# Designing a helical minibinder for bacterial HU

This site on HU, a bacterial DNA-binding protein, poses a problem of mixed chemistry. Aromatic rings and aliphatic side chains on its helices and strands lie among charged groups and backbone atoms that can hydrogen-bond to water. A binder has to fit this uneven surface while paying for the water it displaces.

Target sequence: MNKQEFVNAIASESGLSKTDSEKALNATTEAIKNALAKGESVQLIGFGTFSISKRAARTGRNPQTGKEIQIAAKNVAKFKPGKALDEAVN

Starting binder, 69 residues with three helices: SSRESRESRRLRAQALLLLFTAREIDGGKSPRIARRIGRAMATLSRDDPTREEIREAAREALRIMAEMS

Here is the predicted structure of the unmutated complex.
């Protein structure tokens, strides 16, 4: 199913027009991305939780030179499936 | 059955939402991730994917999200 087919399915399930369904899908994925960019989580009951995990800054070693380097802290996106979704895939 | 159809449709929709969200987060930066997303979406785009094919695509969507973290 491509994006357009998914939009059609949303319209069929919701009763919204295809145009409004596409706006809703685009807004949903953008809202999740923007919340994660702010360090916020998005909990969708019955589905799962999108969150940010912080990988701490650390010292490492350049394998080419042997010199110590600083490895910057990094935010990484995570998704934790809720119980219902986890059971559905197993 | 009508109940089984609703369950399969829900899982298919959840997998697609994960894949669209993963694609948005990735932003086209990883060709490997993009190809995996595309293959999983292709499975879900078949006219009559089996229940197991839908489950496998959903598991792959979850793996993609985990690898991006």
């Amino acid at each position: 199913m491509n994006k357009q087919e998914f939009v059609n399915a949303i319209a069929s399930e919701s009763g919204l027009s295809k145009t409004d369904s596409e706006k809703a899908l685009n807004a949903t994925t953008e809202a999740i991305k923007n919340a994660l960019a702010k360090g916020e989580s998005v909990q969708l009951i019955g589905f799962g939780t999108f969150s940010i995990s912080k990988r701490a800054a650390r010292t490492g070693r350049n394998p080419q030179t042997g010199k110590e380097i600083q490895i910057a802290a990094k935010n990484v996106a995570k998704f934790k499936p809720g119980k219902a979704l986890d059971e559905a895939v197993n | 059955s009508s109940r089984e159809s609703r369950e399969s449709r829900r899982l298919r929709a959840q997998a697609l939402l994960l894949l669209f969200t993963a694609r948005e987060i990735d932003g086209g930066k990883s060709p490997r991730i993009a190809r995996r997303i595309g293959r999983a979406m292709a499975t879900l785009s078949r006219d009559d994917p089996t229940r197991e094919e839908i489950r496998e695509a959903a598991r792959e969507a979850l793996r993609i999200m985990a690898e991006m973290s």

All structures and outcomes here are predictions from a structural model, plausible but untested by experiment. Each design edits the template, meaning the best binder so far. Edits always refer to the binder, and target residues are marked as HU's.

## Helix 1 and the C-terminal end

Design 1 combines Arg9Gly, Leu11Phe and Ser69Thr. In the template, Arg9 forms a salt bridge with HU Glu13, Leu11 rests on HU Ala88, and the terminal Ser69 meets HU Val76 and Lys78. Does predicted binding survive these edits intact?

Result: No, it weakens, and the starting binder remains the template. The model cannot place the variant reliably, so its contacts are unknown. Glycine cannot form the salt bridge and tends to loosen helices, which may contribute.

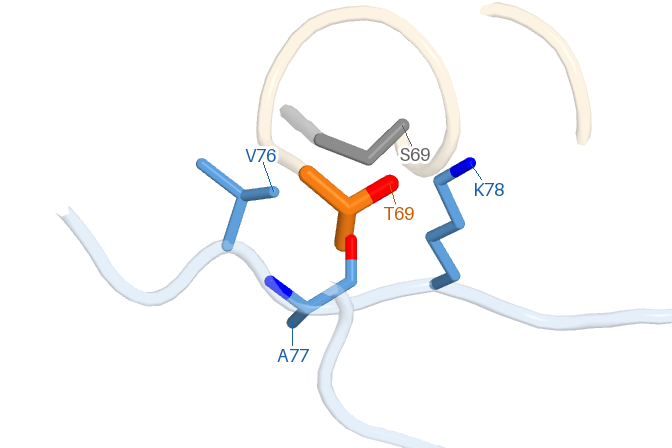
Ser69Thr, overlaid on the template's pose near HU Val76, Ala77 and Lys78, with the old side chain gray, the new one orange and target residues blue. These views use one predicted model apiece and draw its polar contacts as dashes; the description keeps to bonds found in a majority of the models.

Design 2 makes Ala13Leu and Leu17Met in helix 1 and Met65Trp in helix 3. Binder Ala13 touches HU Phe6, Leu17 touches HU Phe47, and Met65 lies against HU Phe50 and Phe79. Does this variant represent an improvement in predicted binding?

Result: Yes, a large improvement, and it becomes the template. Leu13 reaches HU Ala9, Ile10 and Glu13, while Met17 spans HU Phe6, Thr28 and Phe47. Trp65 keeps both phenylalanine partners and adds HU Ala77 and Lys78. Longer or broader nonpolar side chains probably fill the surface better, though no single edit can take the credit.

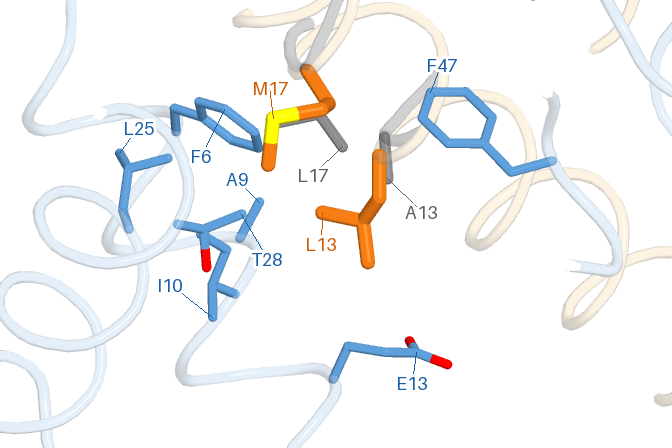
Leu17Met and Ala13Leu among HU Phe6, Ala9, Ile10, Glu13, Thr28 and Phe47.

Design 3 pairs Phe20Tyr with Leu62Ile. Binder Phe20 sits among HU Lys3, Phe6, Leu25 and Thr29, and Leu62 in helix 3 meets HU Phe79, Pro81 and Val89. Do these edits reduce the binder's predicted affinity?

Result: No, predicted affinity increases, and both edits are carried forward. Tyr20 keeps the same neighbors, while Ile62 trades HU Phe79 for Leu85. The hydroxyl may suit the partly polar surroundings of the ring, or the branched isoleucine may fit more snugly.

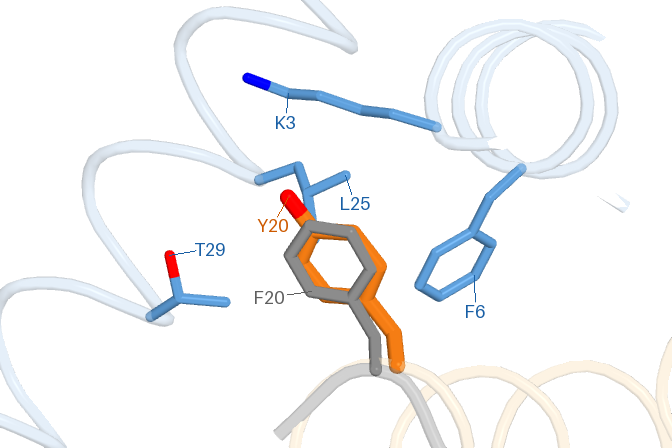
Phe20Tyr beside HU Lys3, Phe6, Leu25 and Thr29.

## The phenylalanines on HU's strands

Design 4 introduces Leu18Arg and Leu44Arg. Binder Leu18 nestles against HU Phe47, Phe50 and Phe79, whereas Leu44 in helix 2 only grazes HU Met1. Does modelled binding come through intact?

Result: No, it weakens sharply, and the template stays. No dependable bound arrangement emerges. A likely cause is the charge at position 18, which would have to shed water to enter a cluster of nonpolar rings.

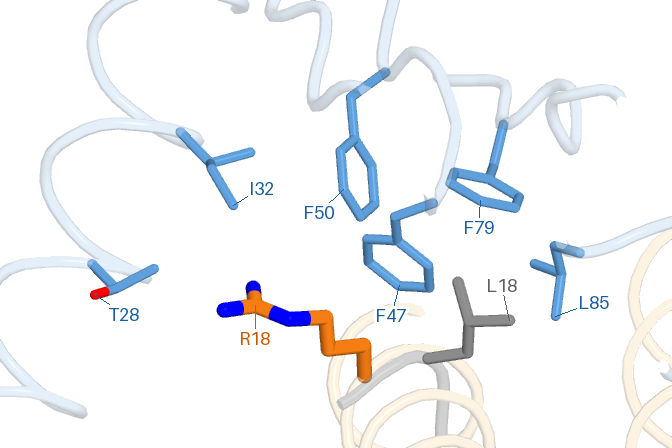
Leu18Arg, overlaid on the template's pose near HU Phe47, Phe50 and Phe79.

Design 5 makes Gln14Phe, Leu18Trp and Ala58Phe. Binder Gln14 hydrogen-bonds to the backbone of HU Gly46 and leans on HU Phe47. Leu18 occupies the phenylalanine cluster, and Ala58 in helix 3 brushes HU Val89. Is this variant a predicted improvement?

Result: No, it is a large regression and is set aside. Its placement on HU is uncertain. Three bulkier side chains may overcrowd the interface, and a phenylalanine side chain cannot replace the glutamine's hydrogen bond.

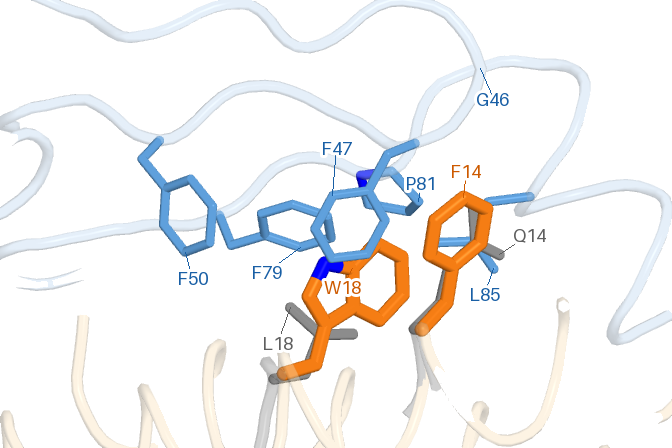
Leu18Trp and Gln14Phe, overlaid on the template's pose near HU Gly46, Phe47, Phe50 and Phe79.

## Around HU's first and last helices

Design 6 pairs Leu16Phe with Arg59Glu. Binder Leu16 contacts HU Met1 and Phe6. Arg59 in helix 3 lies against HU Val89 and hydrogen-bonds to its backbone. Do these edits lower the computed affinity?

Result: No, computed affinity rises, and this design becomes the template. Phe16 covers HU Phe6 and Ala9, while Glu59 only skims HU Val89 and Asn90. Binder Arg55 now supplies the hydrogen bond to HU Val89, and binder Thr21 and Ser45 gain contact with HU Phe50 and Glu5, respectively. The new ring may improve packing while Arg55 makes up for the lost arginine.

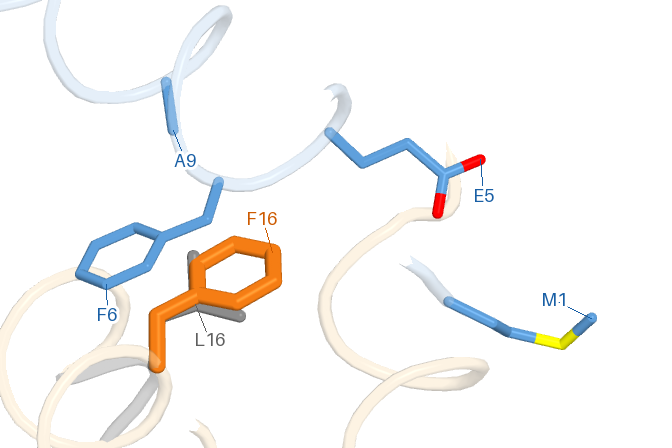
Leu16Phe beside HU Met1, Glu5, Phe6 and Ala9.

Design 7 introduces Leu11Phe and Leu18Phe in helix 1. In the current template, Leu11 touches HU Ala88, and Leu18 touches HU Phe47 and Phe79. Does predicted binding survive the pair intact?

Result: No, it weakens greatly, and both leucines stay. The model settles on no trustworthy complex. Since both edits remain hydrophobic, the size and rigidity of the rings are the likelier problem.

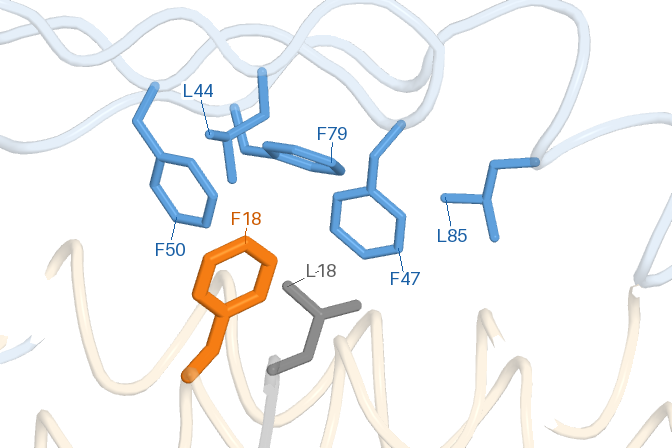
Leu18Phe among HU Leu44, Phe47, Phe50, Phe79 and Leu85.

Design 8 makes Ser45Glu and Arg55Val. Binder Ser45 in helix 2 hydrogen-bonds to HU Glu5, and Arg55 in helix 3 to the backbone of HU Val89. Does this variant improve modelled binding?

Result: No, it is a large regression, so the template stands. Glu45 shifts to HU Met1 and Asn2, bonding to the latter's backbone. Val55 still touches HU Val89 but loses the hydrogen bond, and binder Leu13 leaves HU Ala9 and Ile10. The missing bond and repulsion from HU Glu5 could both contribute.

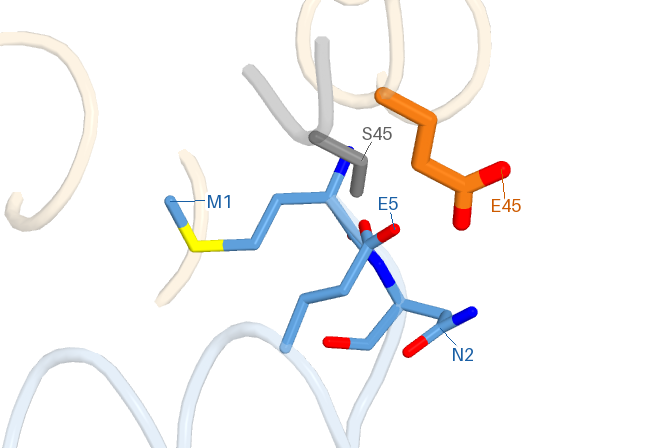
Ser45Glu beside HU Met1, Asn2 and Glu5.

Design 9 pairs Arg10Lys with Leu11Lys. Binder Arg10 has no consistent partner on the target, and Leu11 rests on HU Ala88. Do these edits reduce the expected affinity?

Result: Yes, expected affinity falls steeply, and neither is kept. There is no reliable complex to inspect. Arg10Lys preserves the charge, so suspicion falls mainly on Leu11Lys, which puts a charged group at a nonpolar contact.

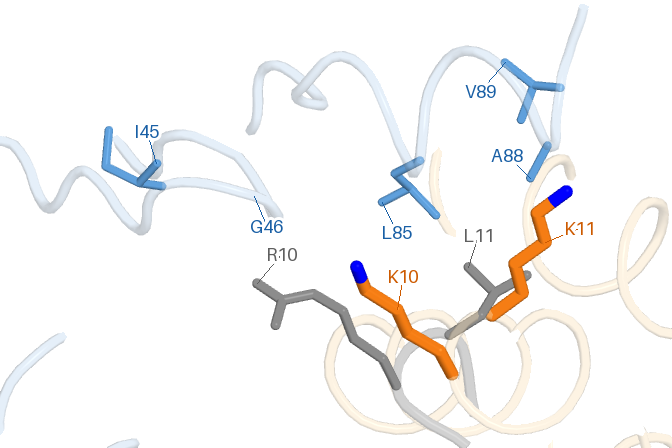
Leu11Lys and Arg10Lys near HU Ile45, Gly46, Leu85, Ala88 and Val89.

## The middle of helix 1 and its flanking contacts

Design 10 combines Gln14Met, Tyr20Asn and Asp26Met. Binder Gln14 bonds to the backbone of HU Gly46 and touches HU Phe47. Tyr20 contacts HU Lys3, Phe6, Leu25 and Thr29, while Asp26 makes no lasting contact. Does computed binding remain intact?

Result: No, it weakens greatly, and the template is unchanged. Met14 meets HU Phe47 and Leu85 without the hydrogen bond, Asn20 scarcely reaches HU Leu25 and Thr29, and Met26 finds no regular partner. Losing the ring and the backbone bond together probably explains the decline.

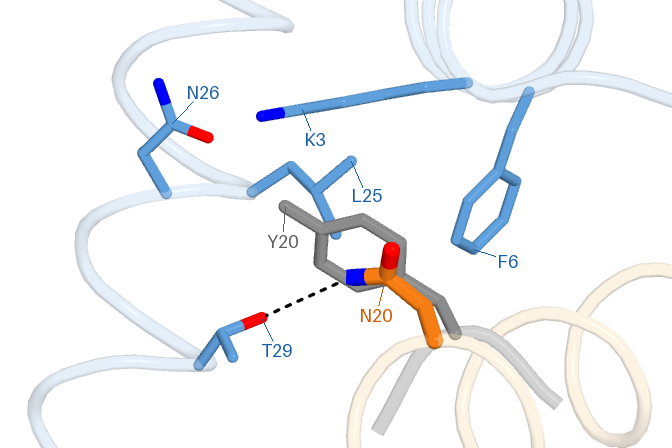
Tyr20Asn beside HU Lys3, Phe6, Leu25, Asn26 and Thr29.

Design 11 makes Gln14Ala and Ile25His. Binder Gln14 engages HU Gly46 and Phe47, and binder Ile25, farther along helix 1, lies against HU Ile32. Does this variant represent a predicted improvement?

Result: No, a large regression, and it is dropped. Ala14 retains HU Phe47 but loses the bond to HU Gly46, and His25 touches HU Ala77 instead. The hydrogen bond again looks valuable, although replacing a nonpolar contact with the more polar histidine may also be costly.

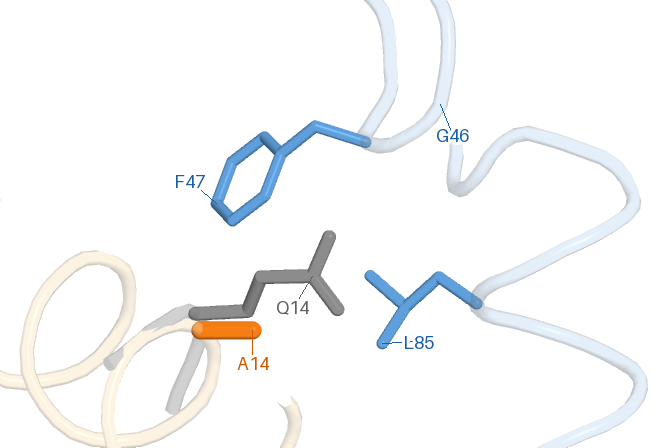
Gln14Ala beside HU Gly46, Phe47 and Leu85.

Design 12 introduces Arg10His, Phe16Tyr and Ser45Lys. Binder Arg10 lacks a stable contact, Phe16 covers HU Phe6 and Ala9, and Ser45 bonds to HU Glu5. Do these edits reduce modelled affinity?

Result: Yes, modelled affinity drops sharply, and the template holds. His10 grazes HU Glu13, Tyr16 exchanges HU Ala9 for Met1, and Lys45 touches HU Met1 and Glu5 without the serine's hydrogen bond. A new salt bridge between binder Glu24 and HU Lys33 apparently does not compensate. Placing a lysine beside a glutamate, as at position 45, does not guarantee that the charges pair.

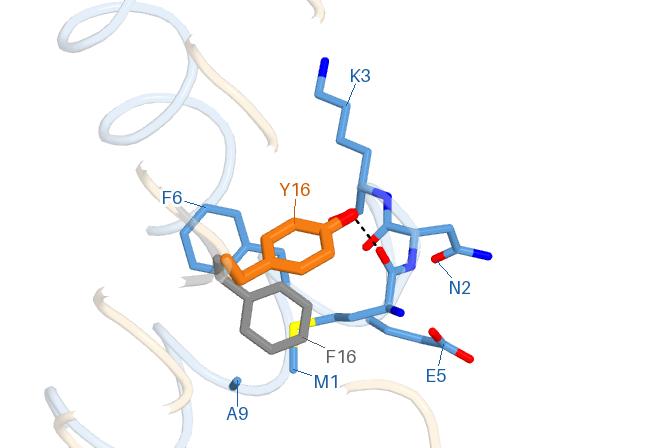
Phe16Tyr near HU Met1, Glu5, Phe6 and Ala9.

Design 13 pairs Tyr20Leu with Glu59Arg. Binder Tyr20 spans HU Lys3, Phe6, Leu25 and Thr29, and Glu59 lightly touches HU Val89 and Asn90. Does predicted binding survive these edits intact?

Result: No, it becomes much weaker, and neither edit is retained. Arg59 regains its bond to the backbone of HU Val89, but Leu20 reaches only HU Phe6 and Leu25. This suggests that position 20 needs the reach of a ring as well as hydrophobicity, though the reversal at 59 may share the blame.

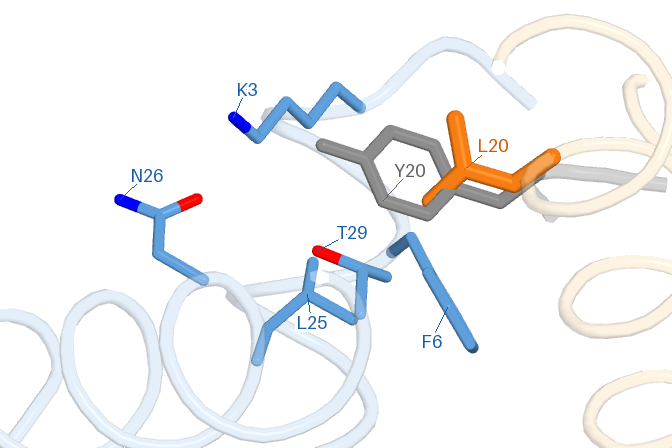
Tyr20Leu among HU Lys3, Phe6, Leu25 and Thr29.

Design 14 makes Phe16Ile and Arg55Ser. Binder Phe16 lies over HU Phe6 and Ala9, and Arg55 holds HU Val89 through packing and a backbone hydrogen bond. Is computed binding improved in this variant?

Result: No, it regresses greatly, leaving the template in place. Ile16 contacts HU Met1 and Phe6, as leucine and tyrosine do here, and misses HU Ala9. Ser55 only brushes HU Ala88 and Val89 and seems too short to make the bond. Either loss could matter.

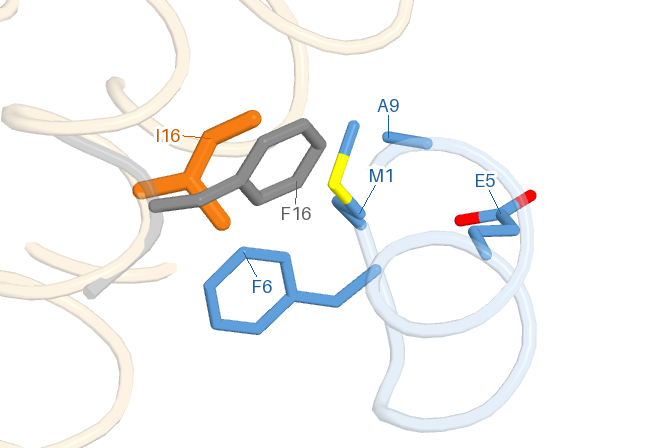
Phe16Ile beside HU Met1, Glu5, Phe6 and Ala9.

Design 15 combines Tyr20Glu, Glu59Arg and Trp65Phe. Binder Tyr20 sits among HU Lys3, Phe6, Leu25 and Thr29, and Glu59 skims HU Val89 and Asn90. Trp65 covers HU Phe50, Ala77, Lys78 and Phe79. Do these edits lower predicted affinity?

Result: Yes, the predicted decrease is large, and the edits are discarded. Glu20 keeps only faint contact with HU Lys3 and Thr29, and Phe65 loses HU Ala77, although Arg59 again bonds to HU Val89. A carboxylate is probably a poor substitute for a ring beside HU Phe6 and Leu25.

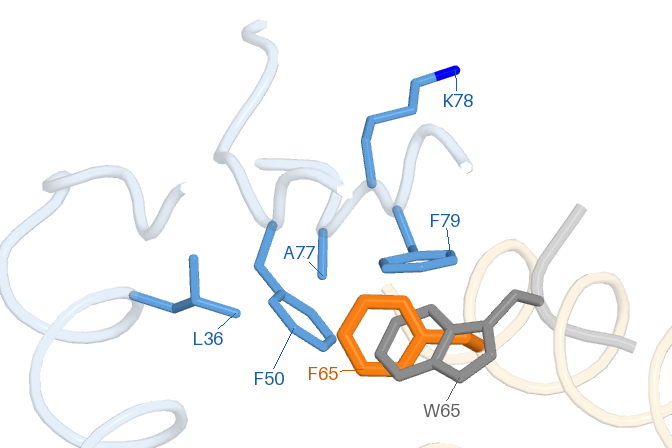
Trp65Phe near HU Leu36, Phe50, Ala77, Lys78 and Phe79.

Design 16 introduces Leu13Trp, Gln14Ile and Phe16Met. Binder Leu13 meets HU Ala9, Ile10 and Glu13, Gln14 engages HU Gly46 and Phe47, and Phe16 covers HU Phe6 and Ala9. Does modelled binding stay intact?

Result: No, it weakens severely, and the template stays. The model gives no clear placement. Tryptophan may be too bulky at 13, and an isoleucine side chain cannot hydrogen-bond, but the three effects cannot be separated.

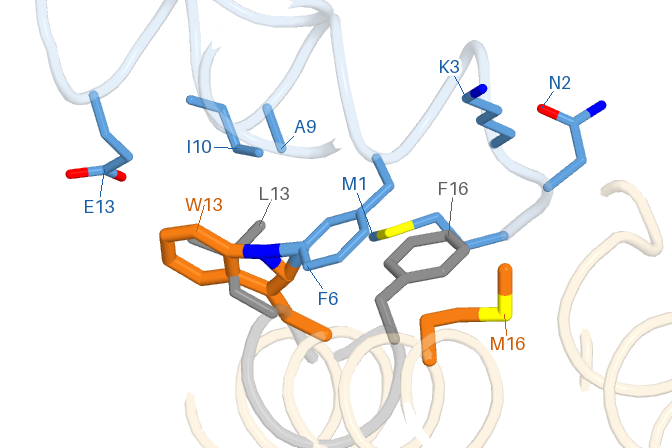
Leu13Trp and Phe16Met near HU Met1, Phe6, Ala9, Ile10 and Glu13.

## The whole interface

Design 6 is the best overall, with predicted binding far better than the starting binder's. It carries Ala13Leu, Leu16Phe, Leu17Met, Phe20Tyr, Arg59Glu, Leu62Ile and Met65Trp.

Final sequence: SSRESRESRRLRLQAFMLLYTAREIDGGKSPRIARRIGRAMATLSRDDPTREEIREAAEEAIRIWAEMS

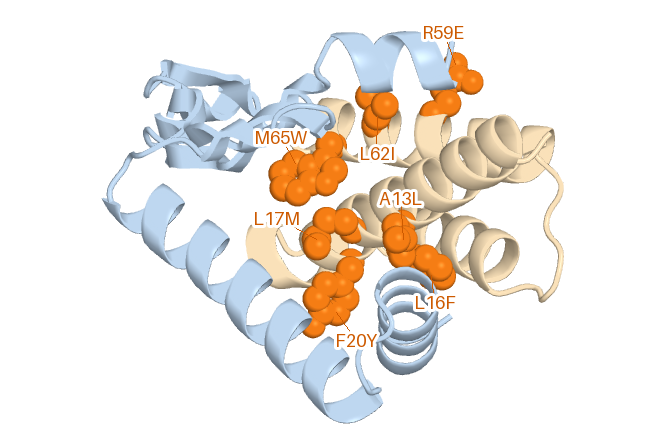
The final complex, with HU pale blue, the binder pale orange and side chains that differ from the start as orange spheres.

The predictions favor a broad nonpolar face with side chains sized to each position. In binder helix 1, Leu13 and Phe16 cover HU's first helix, flexible Met17 bridges HU Phe6 and Phe47, and the ring of Tyr20 reaches from HU Lys3 to Thr29. Leucine suits position 18, among the strand phenylalanines, and position 11, against HU Ala88. In helix 3, branched Ile62 meets HU Pro81, Leu85 and Val89, while broad Trp65 covers the strands.

The favored polar contacts link binder Gln14 and Arg55 to the backbone of HU Gly46 and Val89, respectively, Ser45 to HU Glu5, and Arg9 to HU Glu13.

Because the edits come in groups, each preference is an inference. With that caution, the predictions favor keeping those polar links and avoiding charges or aromatic rings at binder positions 11 and 18, nonaromatic residues at 20, and replacements for the phenylalanine at 16.